Biochemist: The starting design is a 69-residue minibinder against a cupin type-2 domain-containing protein from candidate division NC10.

The target is: MIVHISEVEGYEAPGELTRVLRFLVDAERTNMRKLTAVMLELEPGQKTHVASHPAEEIYIILEGHPLVRVGDEERTVGPETVLAIASNEPHQISAPEDKVRCFTVASDPPLVVEARRSWKRVK

The binder is: SSSPGSPASRRYQRRVRRLLRRLNRLMDRNEAPVEVVVGVLERVIREAERRGEDALALEAKGIRAQSYS

Modelled complex:
């Protein structure tokens, strides 16, 4: 599969920490079963939960200047920054200043199918 | 189990949706560890599925999915 990110619909997370995710690569779109790829989009003022899970993740900041937390490390970064998130390592990404676009890859597909079925679809 | 659309089912649905909103707020505001909230959500999902309340189970699964991004 070859796709431009702009061709993939987004989904809004419910609740007070709403944000847009685009599910780029997952077992519903492809025959890939061990990896998922997701675009995370944060408008100014948005943030993720503080998350911790067995899946390992790699994040690459494509746009913006997020405040990022990985384990005990916390700092504001810019585009072309890579985050390595080990299994069960606590992490959070916030957009205090500008719009953030972050490409993510995760080991073992997270609950992407459930999000796609229950979250509000956006363009 | 009660049939979908019965008064008992509608009361169960209202109680569960109130709980789900509260669980989502706890997670959003970092007022409880995400793993604790997920544990409660998993019990809610199992009970809803046992009762044939598939729409509620899906709502709970959607809230749980936020813990992975």
């Amino acid at each position: 599969m070859i796709v431009h990110i702009s061709e993939v619909e987004g989904y809004e997370a419910p609740g007070e920490l709403t944000r847009v995710l685009r599910f780029l690569v997952d077992a519903e779109r492809t025959n890939m079963r061990k990896l998922t790829a997701v675009m995370l989009e944060l408008e100014p003022g948005q943030k993720t939960h503080v998350a911790s899970h067995p899946a390992e993740e790699i994040y690459i900041i494509l746009e913006g200047h997020p405040l990022v937390r990985v384990g005990d490390e916390e700092r504001t970064v810019g585009p072309e920054t890579v985050l390595a998130i080990a299994s069960n390592e606590p992490h959070q990404i916030s957009a205090p200043e500008d719009k953030v676009r972050c490409f993510t890859v995760a080991s073992d597909p997270p609950l992407v199918v459930e999000a796609r079925r229950s979250w509000k679809r956006v363009k | 189990s009660s049939s979908p659309g019965s008064p008992a089912s509608r009361r169960y649905q209202r109680r569960v949706r109130r709980l789900l909103r509260r669980l989502n707020r706890l997670m959003d505001r970092n007022e409880a560890p995400v793993e604790v909230v997920v544990g409660v959500l998993e019990r809610v999902i199992r009970e809803a599925e046992r009762r044939g309340e598939d729409a509620l189970a899906l709502e709970a699964k959607g809230i749980r999915a936020q813990s992975y991004s």

How does it sit?

Structural biologist: All structures and outcomes here are computed, not measured, with each edit's effect inferred from how a prediction model rates the interface. The binder's third helix makes most of the contact. Its Leu58, Lys61, Gly62, Arg64 and Ala65 lie along the target from Leu111 to Trp119, while its Gln66, Tyr68 and terminal Ser69 reach target Pro14, His53 and Leu21, respectively. From the first helix, Met27, Asp28 and Arg29 meet the target loops carrying Glu16 and His49. This design is the current lead until a variant improves on it.

Biochemist: What happens with leucine 58 to glutamine, glycine 62 to glutamine, glutamine 66 to aspartate and tyrosine 68 to tryptophan?

Structural biologist: Predicted binding is much weaker. All four edits alter the contact face of the third helix, and the variant cannot be placed reliably on the target, so their effects are inseparable.

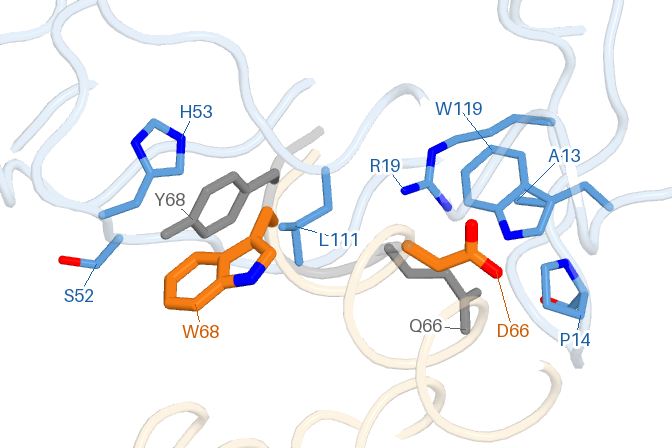
Tyrosine 68 to tryptophan and glutamine 66 to aspartate, overlaid on the earlier pose near target Pro14, His53 and Leu111, with old side chains gray, new ones orange and target residues blue. Throughout, dashed lines are the polar contacts of just the one model drawn; only those that persist from model to model count as bonds in the text.

Biochemist: And arginine 29 to histidine, valine 34 to isoleucine, lysine 61 to asparagine and tyrosine 68 to methionine?

Structural biologist: Predicted binding is greatly reduced. The original residues supply a salt bridge to target Glu16 and packing against target Glu114, His53 and Leu111. Losing these may matter, but there is no dependable pose to inspect.

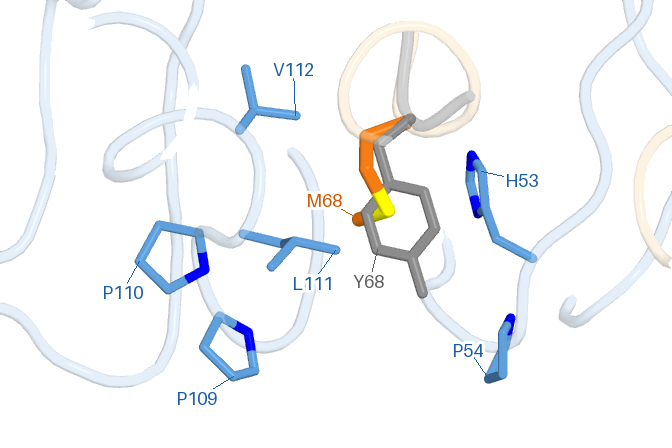
Tyrosine 68 to methionine, beside target His53 and Leu111.

Biochemist: What about glycine 62 to leucine alone?

Structural biologist: That makes predicted binding far weaker, with no trustworthy placement. The glycine's backbone hydrogen-bonds to target Trp119, and such a close approach probably leaves no room for a leucine side chain.

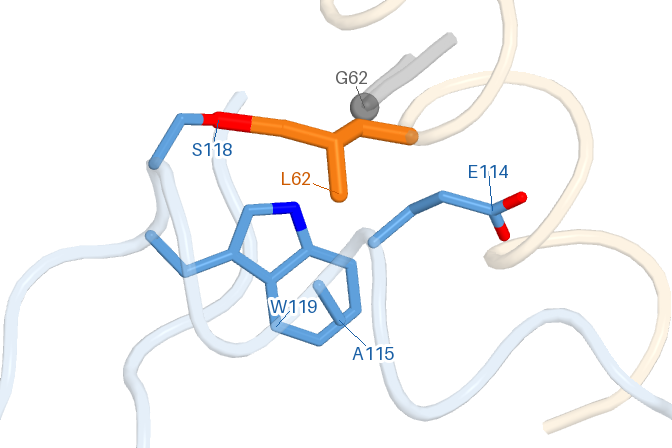
Glycine 62 to leucine, near target Ala115, Ser118 and Trp119.

Biochemist: And leucine 58 to proline?

Structural biologist: Again predicted binding is sharply reduced, and the pose is uncertain. The leucine rests against target Arg117 and Ser118. Proline lacks the backbone amide hydrogen that a helix uses, so it may distort the third helix as well as remove that packing.

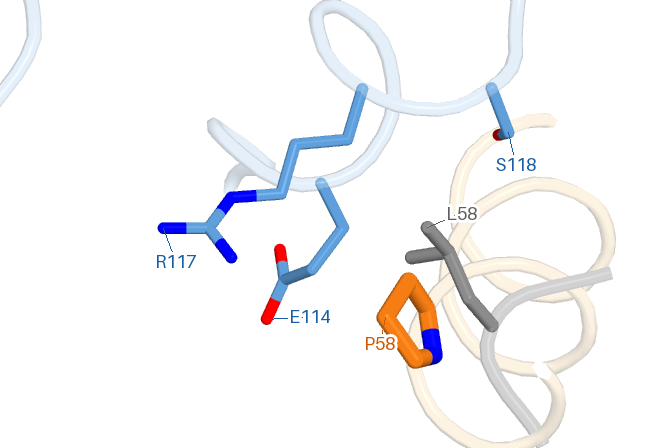
Leucine 58 to proline, with target Glu114, Arg117 and Ser118.

Biochemist: How about methionine 27 to leucine with serine 69 to threonine?

Structural biologist: Predicted binding is essentially unchanged, so neither edit is kept. Leucine takes over methionine's contact with target His49, and threonine stays against target Leu21. A backbone hydrogen bond to target Arg19 disappears, as does binder Arg64's packing with target Leu111, at no evident net cost.

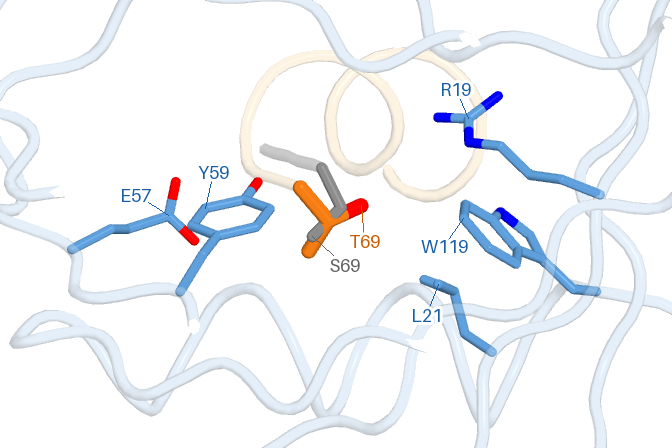
Serine 69 to threonine, near target Arg19 and Leu21.

Biochemist: What of methionine 27 to arginine, arginine 29 to lysine, glutamine 66 to tyrosine and serine 67 to threonine?

Structural biologist: Predicted binding stays about level, and the current lead stands. Binder Tyr66 adds packing against target Ala13 and Arg19, and binder Arg27 hydrogen-bonds to the backbone of target Pro14. However, the salt bridge to target Glu16 is gone, so gains and losses may cancel.

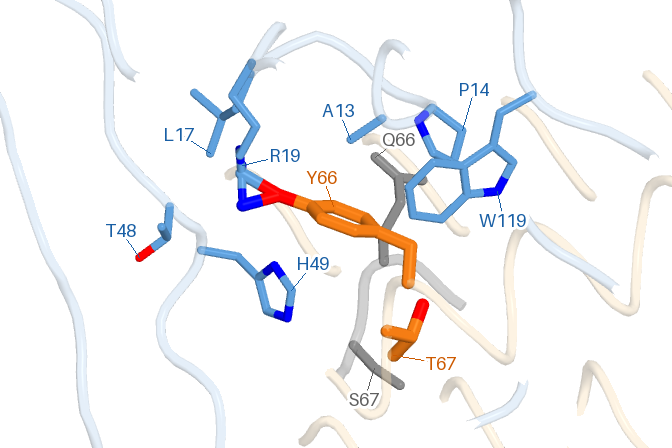
Glutamine 66 to tyrosine and serine 67 to threonine, near target Pro14, Arg19 and His49.

Biochemist: And leucine 26 to alanine with serine 69 to phenylalanine?

Structural biologist: Predicted binding is stronger, and this variant becomes the current lead. Where serine lies against only target Leu21, the phenyl ring also reaches target Phe23, Val112 and Trp119, while the backbone bond to target Arg19 persists. Covering this hydrophobic patch is the likely benefit, since binder position 26 makes no lasting target contact, though the edits are not tested separately.

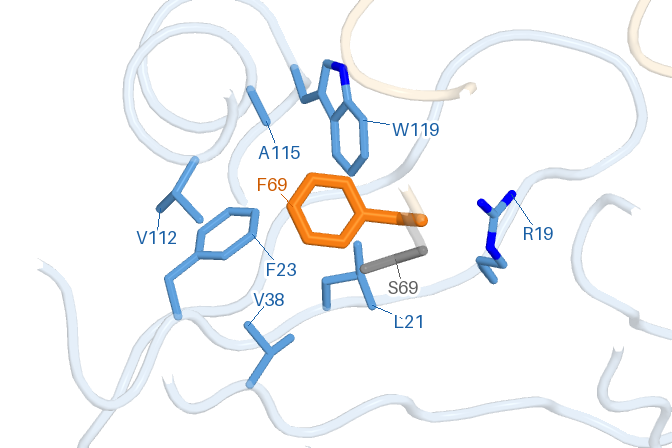
Serine 69 to phenylalanine, among target Leu21, Phe23, Val112 and Trp119.

Biochemist: What follows from arginine 29 to histidine and phenylalanine 69 to valine?

Structural biologist: The pair reduces predicted binding. Valine still meets target Leu21 and Trp119 but falls short of Phe23 and Val112. Histidine trades the salt bridge with target Glu16 for a hydrogen bond and packing. Either edit could contribute.

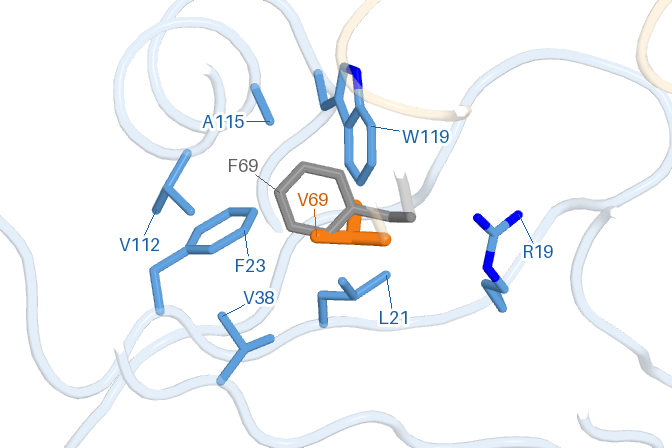
Phenylalanine 69 to valine, among target Leu21, Phe23 and Trp119.

Biochemist: And tyrosine 68 to arginine?

Structural biologist: Predicted binding is improved, so Arg68 joins the current lead. Tyrosine leans on target His53 and Leu111. Arginine keeps the His53 packing, adds a hydrogen bond to it and forms salt bridges with target Glu57 and Asp108. As this is the only edit, it suggests that a long, positive side chain suits this acidic spot.

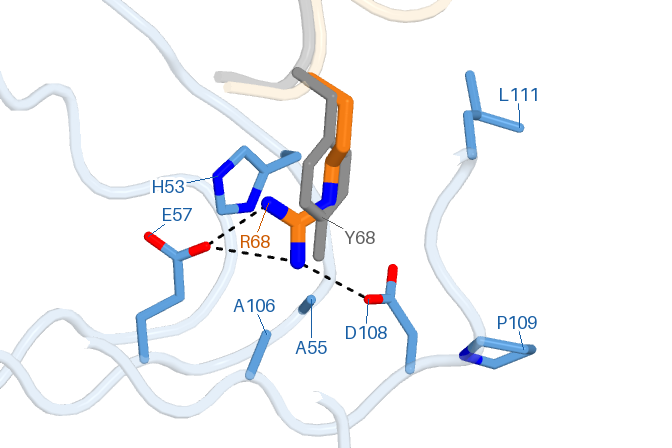
Tyrosine 68 to arginine, with target His53, Glu57 and Asp108.

Biochemist: What about isoleucine 63 to valine and arginine 68 to lysine?

Structural biologist: Predicted binding is weaker. Lysine keeps the charge but only grazes target His53 and Pro110, forming neither salt bridge, so arginine's reach and broad guanidinium group may matter. Valine also gives up a faint contact with target Pro14, and binder Gln66 loses its hydrogen bond to that residue's backbone.

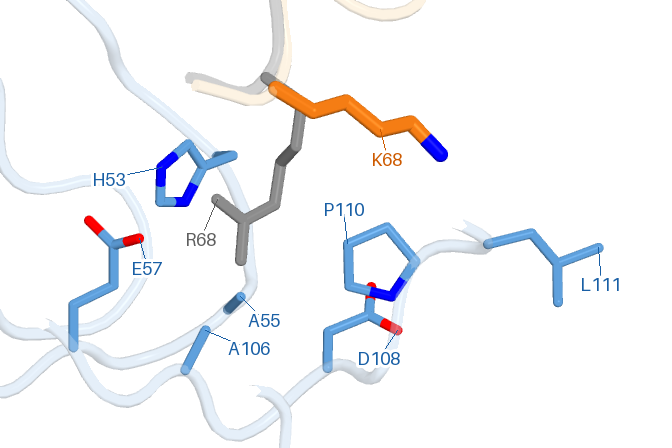
Arginine 68 to lysine, with target His53, Glu57, Asp108 and Pro110.

Biochemist: Take arginine 25 to lysine, leucine 58 to isoleucine, arginine 68 to lysine and phenylalanine 69 to leucine. What results?

Structural biologist: Conservative as they look, these edits weaken predicted binding. Contacts at binder positions 25 and 58 hold. Lysine at 68 again misses the target's acidic pair, and leucine at 69 keeps target Leu21, Phe23 and Trp119 but lacks the ring's contacts with target Leu111 and Val112.

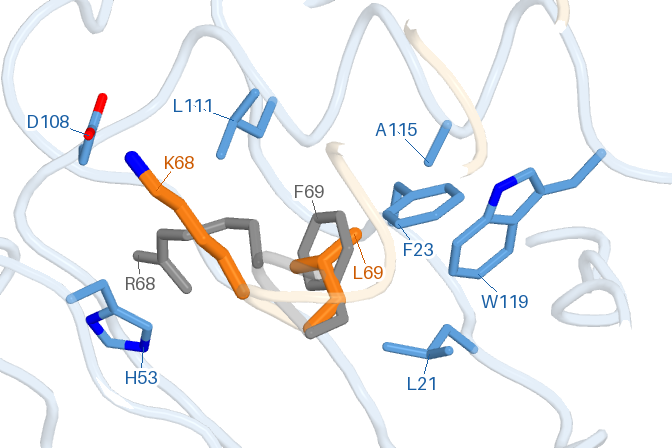
Phenylalanine 69 to leucine and arginine 68 to lysine, near target Phe23, His53 and Leu111.

Biochemist: And serine 67 to alanine with phenylalanine 69 to valine?

Structural biologist: Predicted binding is reduced. Alanine preserves the backbone hydrogen bond to target His49, so suspicion falls on valine, which here retains only target Leu21. Binder Arg68 also loses its salt bridge to target Asp108.

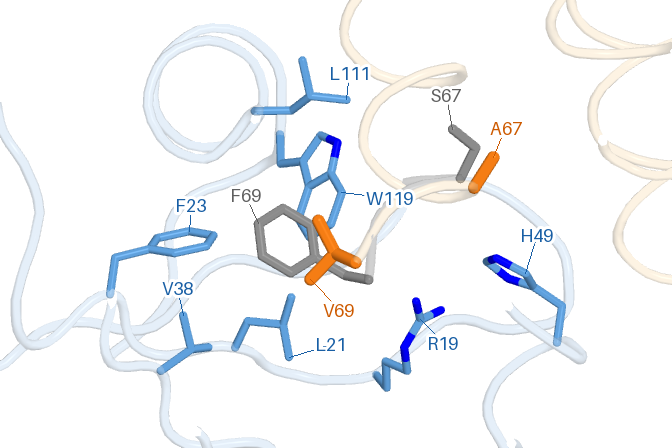
Phenylalanine 69 to valine and serine 67 to alanine, near target Leu21, Phe23 and His49.

Biochemist: How do asparagine 24 to arginine, methionine 27 to isoleucine, arginine 68 to leucine and phenylalanine 69 to isoleucine fare?

Structural biologist: They leave predicted binding much weaker. Leucine cannot form salt bridges with target Glu57 and Asp108, and binder Ile69 contacts only target Val112. The first-helix edits gain packing against target Pro14, Gly15 and His49, apparently too little to compensate.

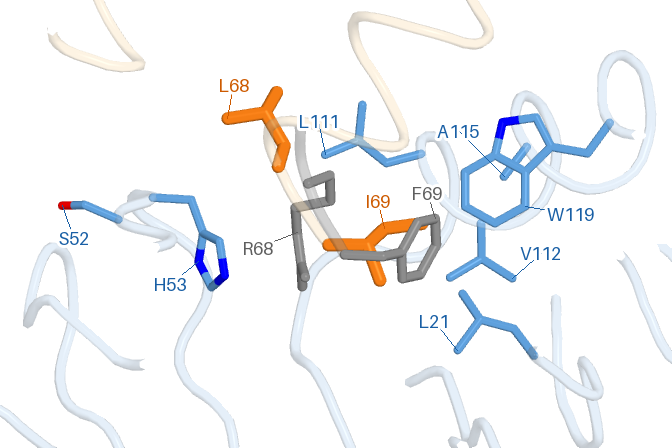
Phenylalanine 69 to isoleucine and arginine 68 to leucine, near target His53, Leu111 and Val112.

Biochemist: What about arginine 25 to tyrosine, alanine 65 to lysine, serine 67 to methionine and phenylalanine 69 to leucine?

Structural biologist: Predicted binding drops steeply, and no reliable pose emerges. Binder Ala65 sits snugly against target Leu111 and Ala115, where lysine may be too large, but the other edits could share the blame.

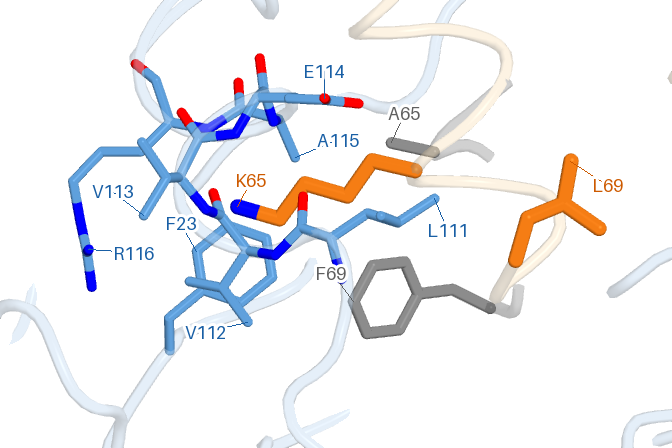
Phenylalanine 69 to leucine and alanine 65 to lysine, overlaid on the earlier pose near target Phe23, Leu111 and Ala115.

Biochemist: And aspartate 28 to glutamate, arginine 29 to asparagine, arginine 68 to tyrosine and phenylalanine 69 to serine?

Structural biologist: Predicted binding is far weaker. Restoring the starting residues at 68 and 69 gives up the target's acidic pair and hydrophobic patch, while asparagine loses the salt bridge to target Glu16. Binder Glu28 keeps the hydrogen bonds to the backbone of target Glu16 and Leu17, making it a less likely cause.

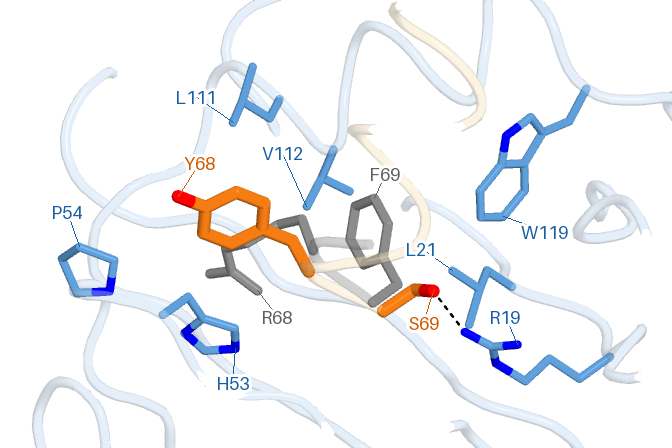
Phenylalanine 69 to serine and arginine 68 to tyrosine, near target Arg19, His53 and Leu111.

Biochemist: What happens with arginine 25 to tyrosine, arginine 29 to tyrosine, asparagine 30 to methionine and glutamine 66 to tryptophan?

Structural biologist: Predicted binding is greatly reduced. Tryptophan gains packing with target Arg19 and Leu21 but loses the hydrogen bond to target Pro14's backbone. Binder Leu58 shifts from target Arg117 and Ser118 to Glu114, so the bulky ring may displace the helix. The salt bridge to target Glu16 also goes.

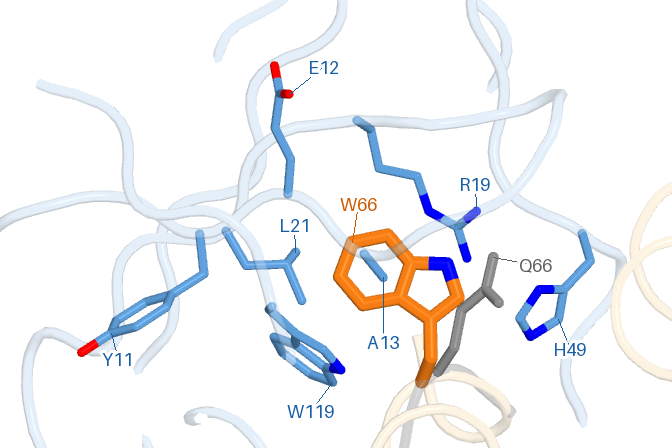
Glutamine 66 to tryptophan, among target Ala13, Arg19, Leu21 and Trp119.

Biochemist: And arginine 64 to lysine, serine 67 to histidine, arginine 68 to threonine and phenylalanine 69 to isoleucine?

Structural biologist: This variant has much weaker predicted binding. Salt bridges to target Glu114, Glu57 and Asp108 vanish, along with the backbone bond to target His49, and isoleucine again reaches only target Val112. The losses probably accumulate.

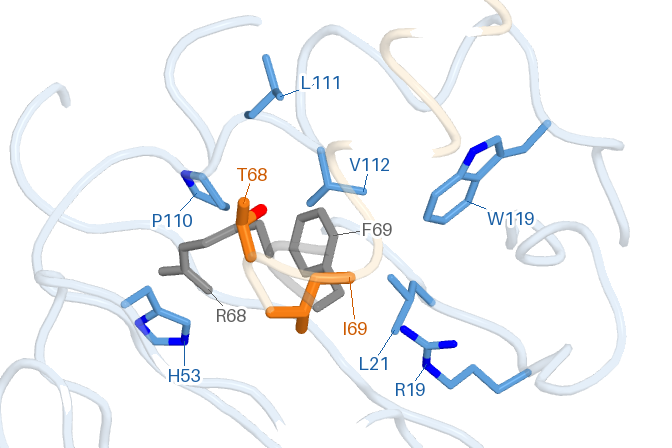
Phenylalanine 69 to isoleucine and arginine 68 to threonine, near target His53, Val112 and Trp119.

Biochemist: What does alanine 65 to glutamate do?

Structural biologist: It sharply reduces predicted binding. Glutamate keeps target Leu111 and gains packing and a hydrogen bond with target Val112, but leaves Ala115, while binder Leu58 loses target Arg117 and Ser118. A larger, charged group in this tight, nonpolar spot probably unseats the helix.

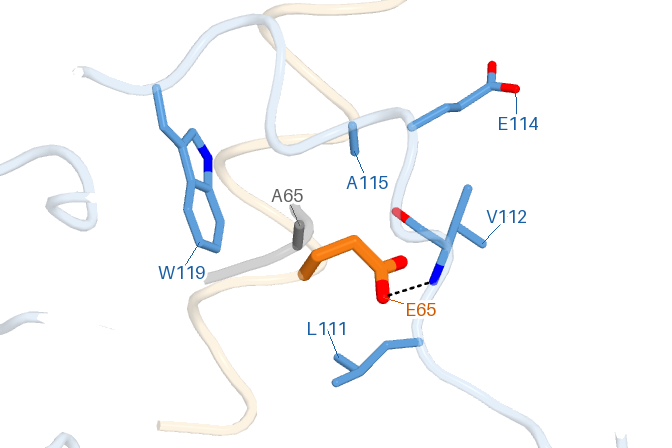
Alanine 65 to glutamate, beside target Leu111, Val112 and Ala115.

Biochemist: And methionine 27 to isoleucine, aspartate 28 to glutamate, glutamate 42 to aspartate and glutamine 66 to asparagine?

Structural biologist: Predicted binding is stronger, and all four edits enter the current lead. Isoleucine settles against target His49, which methionine only brushes in the previous lead. Binder Glu28 keeps its hydrogen bonds and adds packing with target Gly15 and Glu16, despite the latter's like charge. Binder Asn66 gives up target Ala13, Trp119 and the bond to Pro14, but hydrogen-bonds to target Arg19 and, through its backbone, His49. Binder Asp42 makes no consistent target contact. Elsewhere, binder Asn24 and Ile63 engage target Pro14, while binder Phe69 loses target Val112. A closer fit to the loops may explain the gain, but no single edit can be credited.

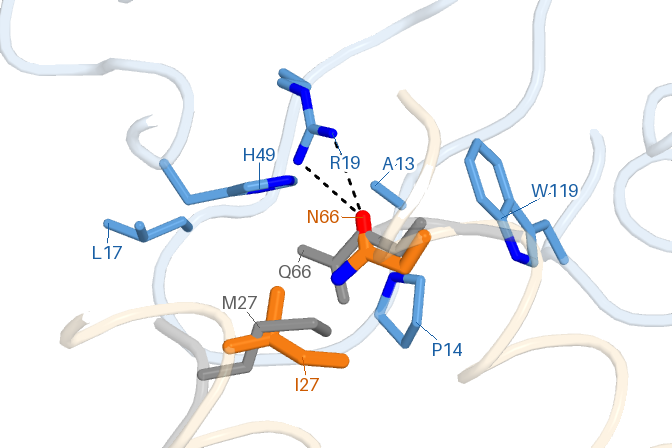
Glutamine 66 to asparagine and methionine 27 to isoleucine, near target Pro14, Arg19 and His49.

Biochemist: Which design is best overall?

Structural biologist: That last variant, whose predicted binding is much stronger than the starting design's. It carries Ala26, Ile27, Glu28, Asp42, Asn66, Arg68 and Phe69.

Its sequence is: SSSPGSPASRRYQRRVRRLLRRLNRAIERNEAPVEVVVGVLDRVIREAERRGEDALALEAKGIRANSRF

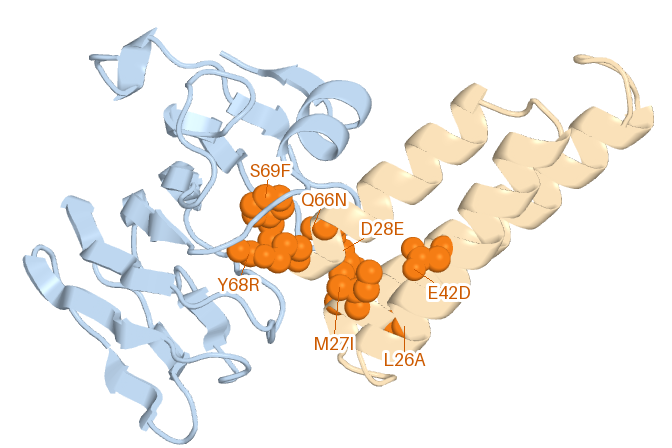
The final complex, with the target pale blue, the binder pale orange and side chains that differ from the start as orange spheres.

Biochemist: So what does this target want from a binder?

Structural biologist: The predictions favor arginine at binder position 68, facing target His53 and Glu57, and phenylalanine at 69, covering target Leu21, Phe23 and Trp119. Arginine's benefit is isolated by a single edit, whereas phenylalanine's is inferred from combined ones. Along the third helix, they favor leucine at 58, glycine at 62 and alanine at 65, with binder Arg64 paired to target Glu114. Against the loops, the best design uses hydrophobic Ile27, hydrogen-bonding Glu28 and Asn66, and Arg29 for a salt bridge to target Glu16, though their separate contributions are uncertain.

The predictions argue most directly against proline at 58, leucine at 62 and glutamate at 65. Variants that replace the binder's Arg68, even with lysine, or shrink its Phe69 also consistently have weaker predicted binding.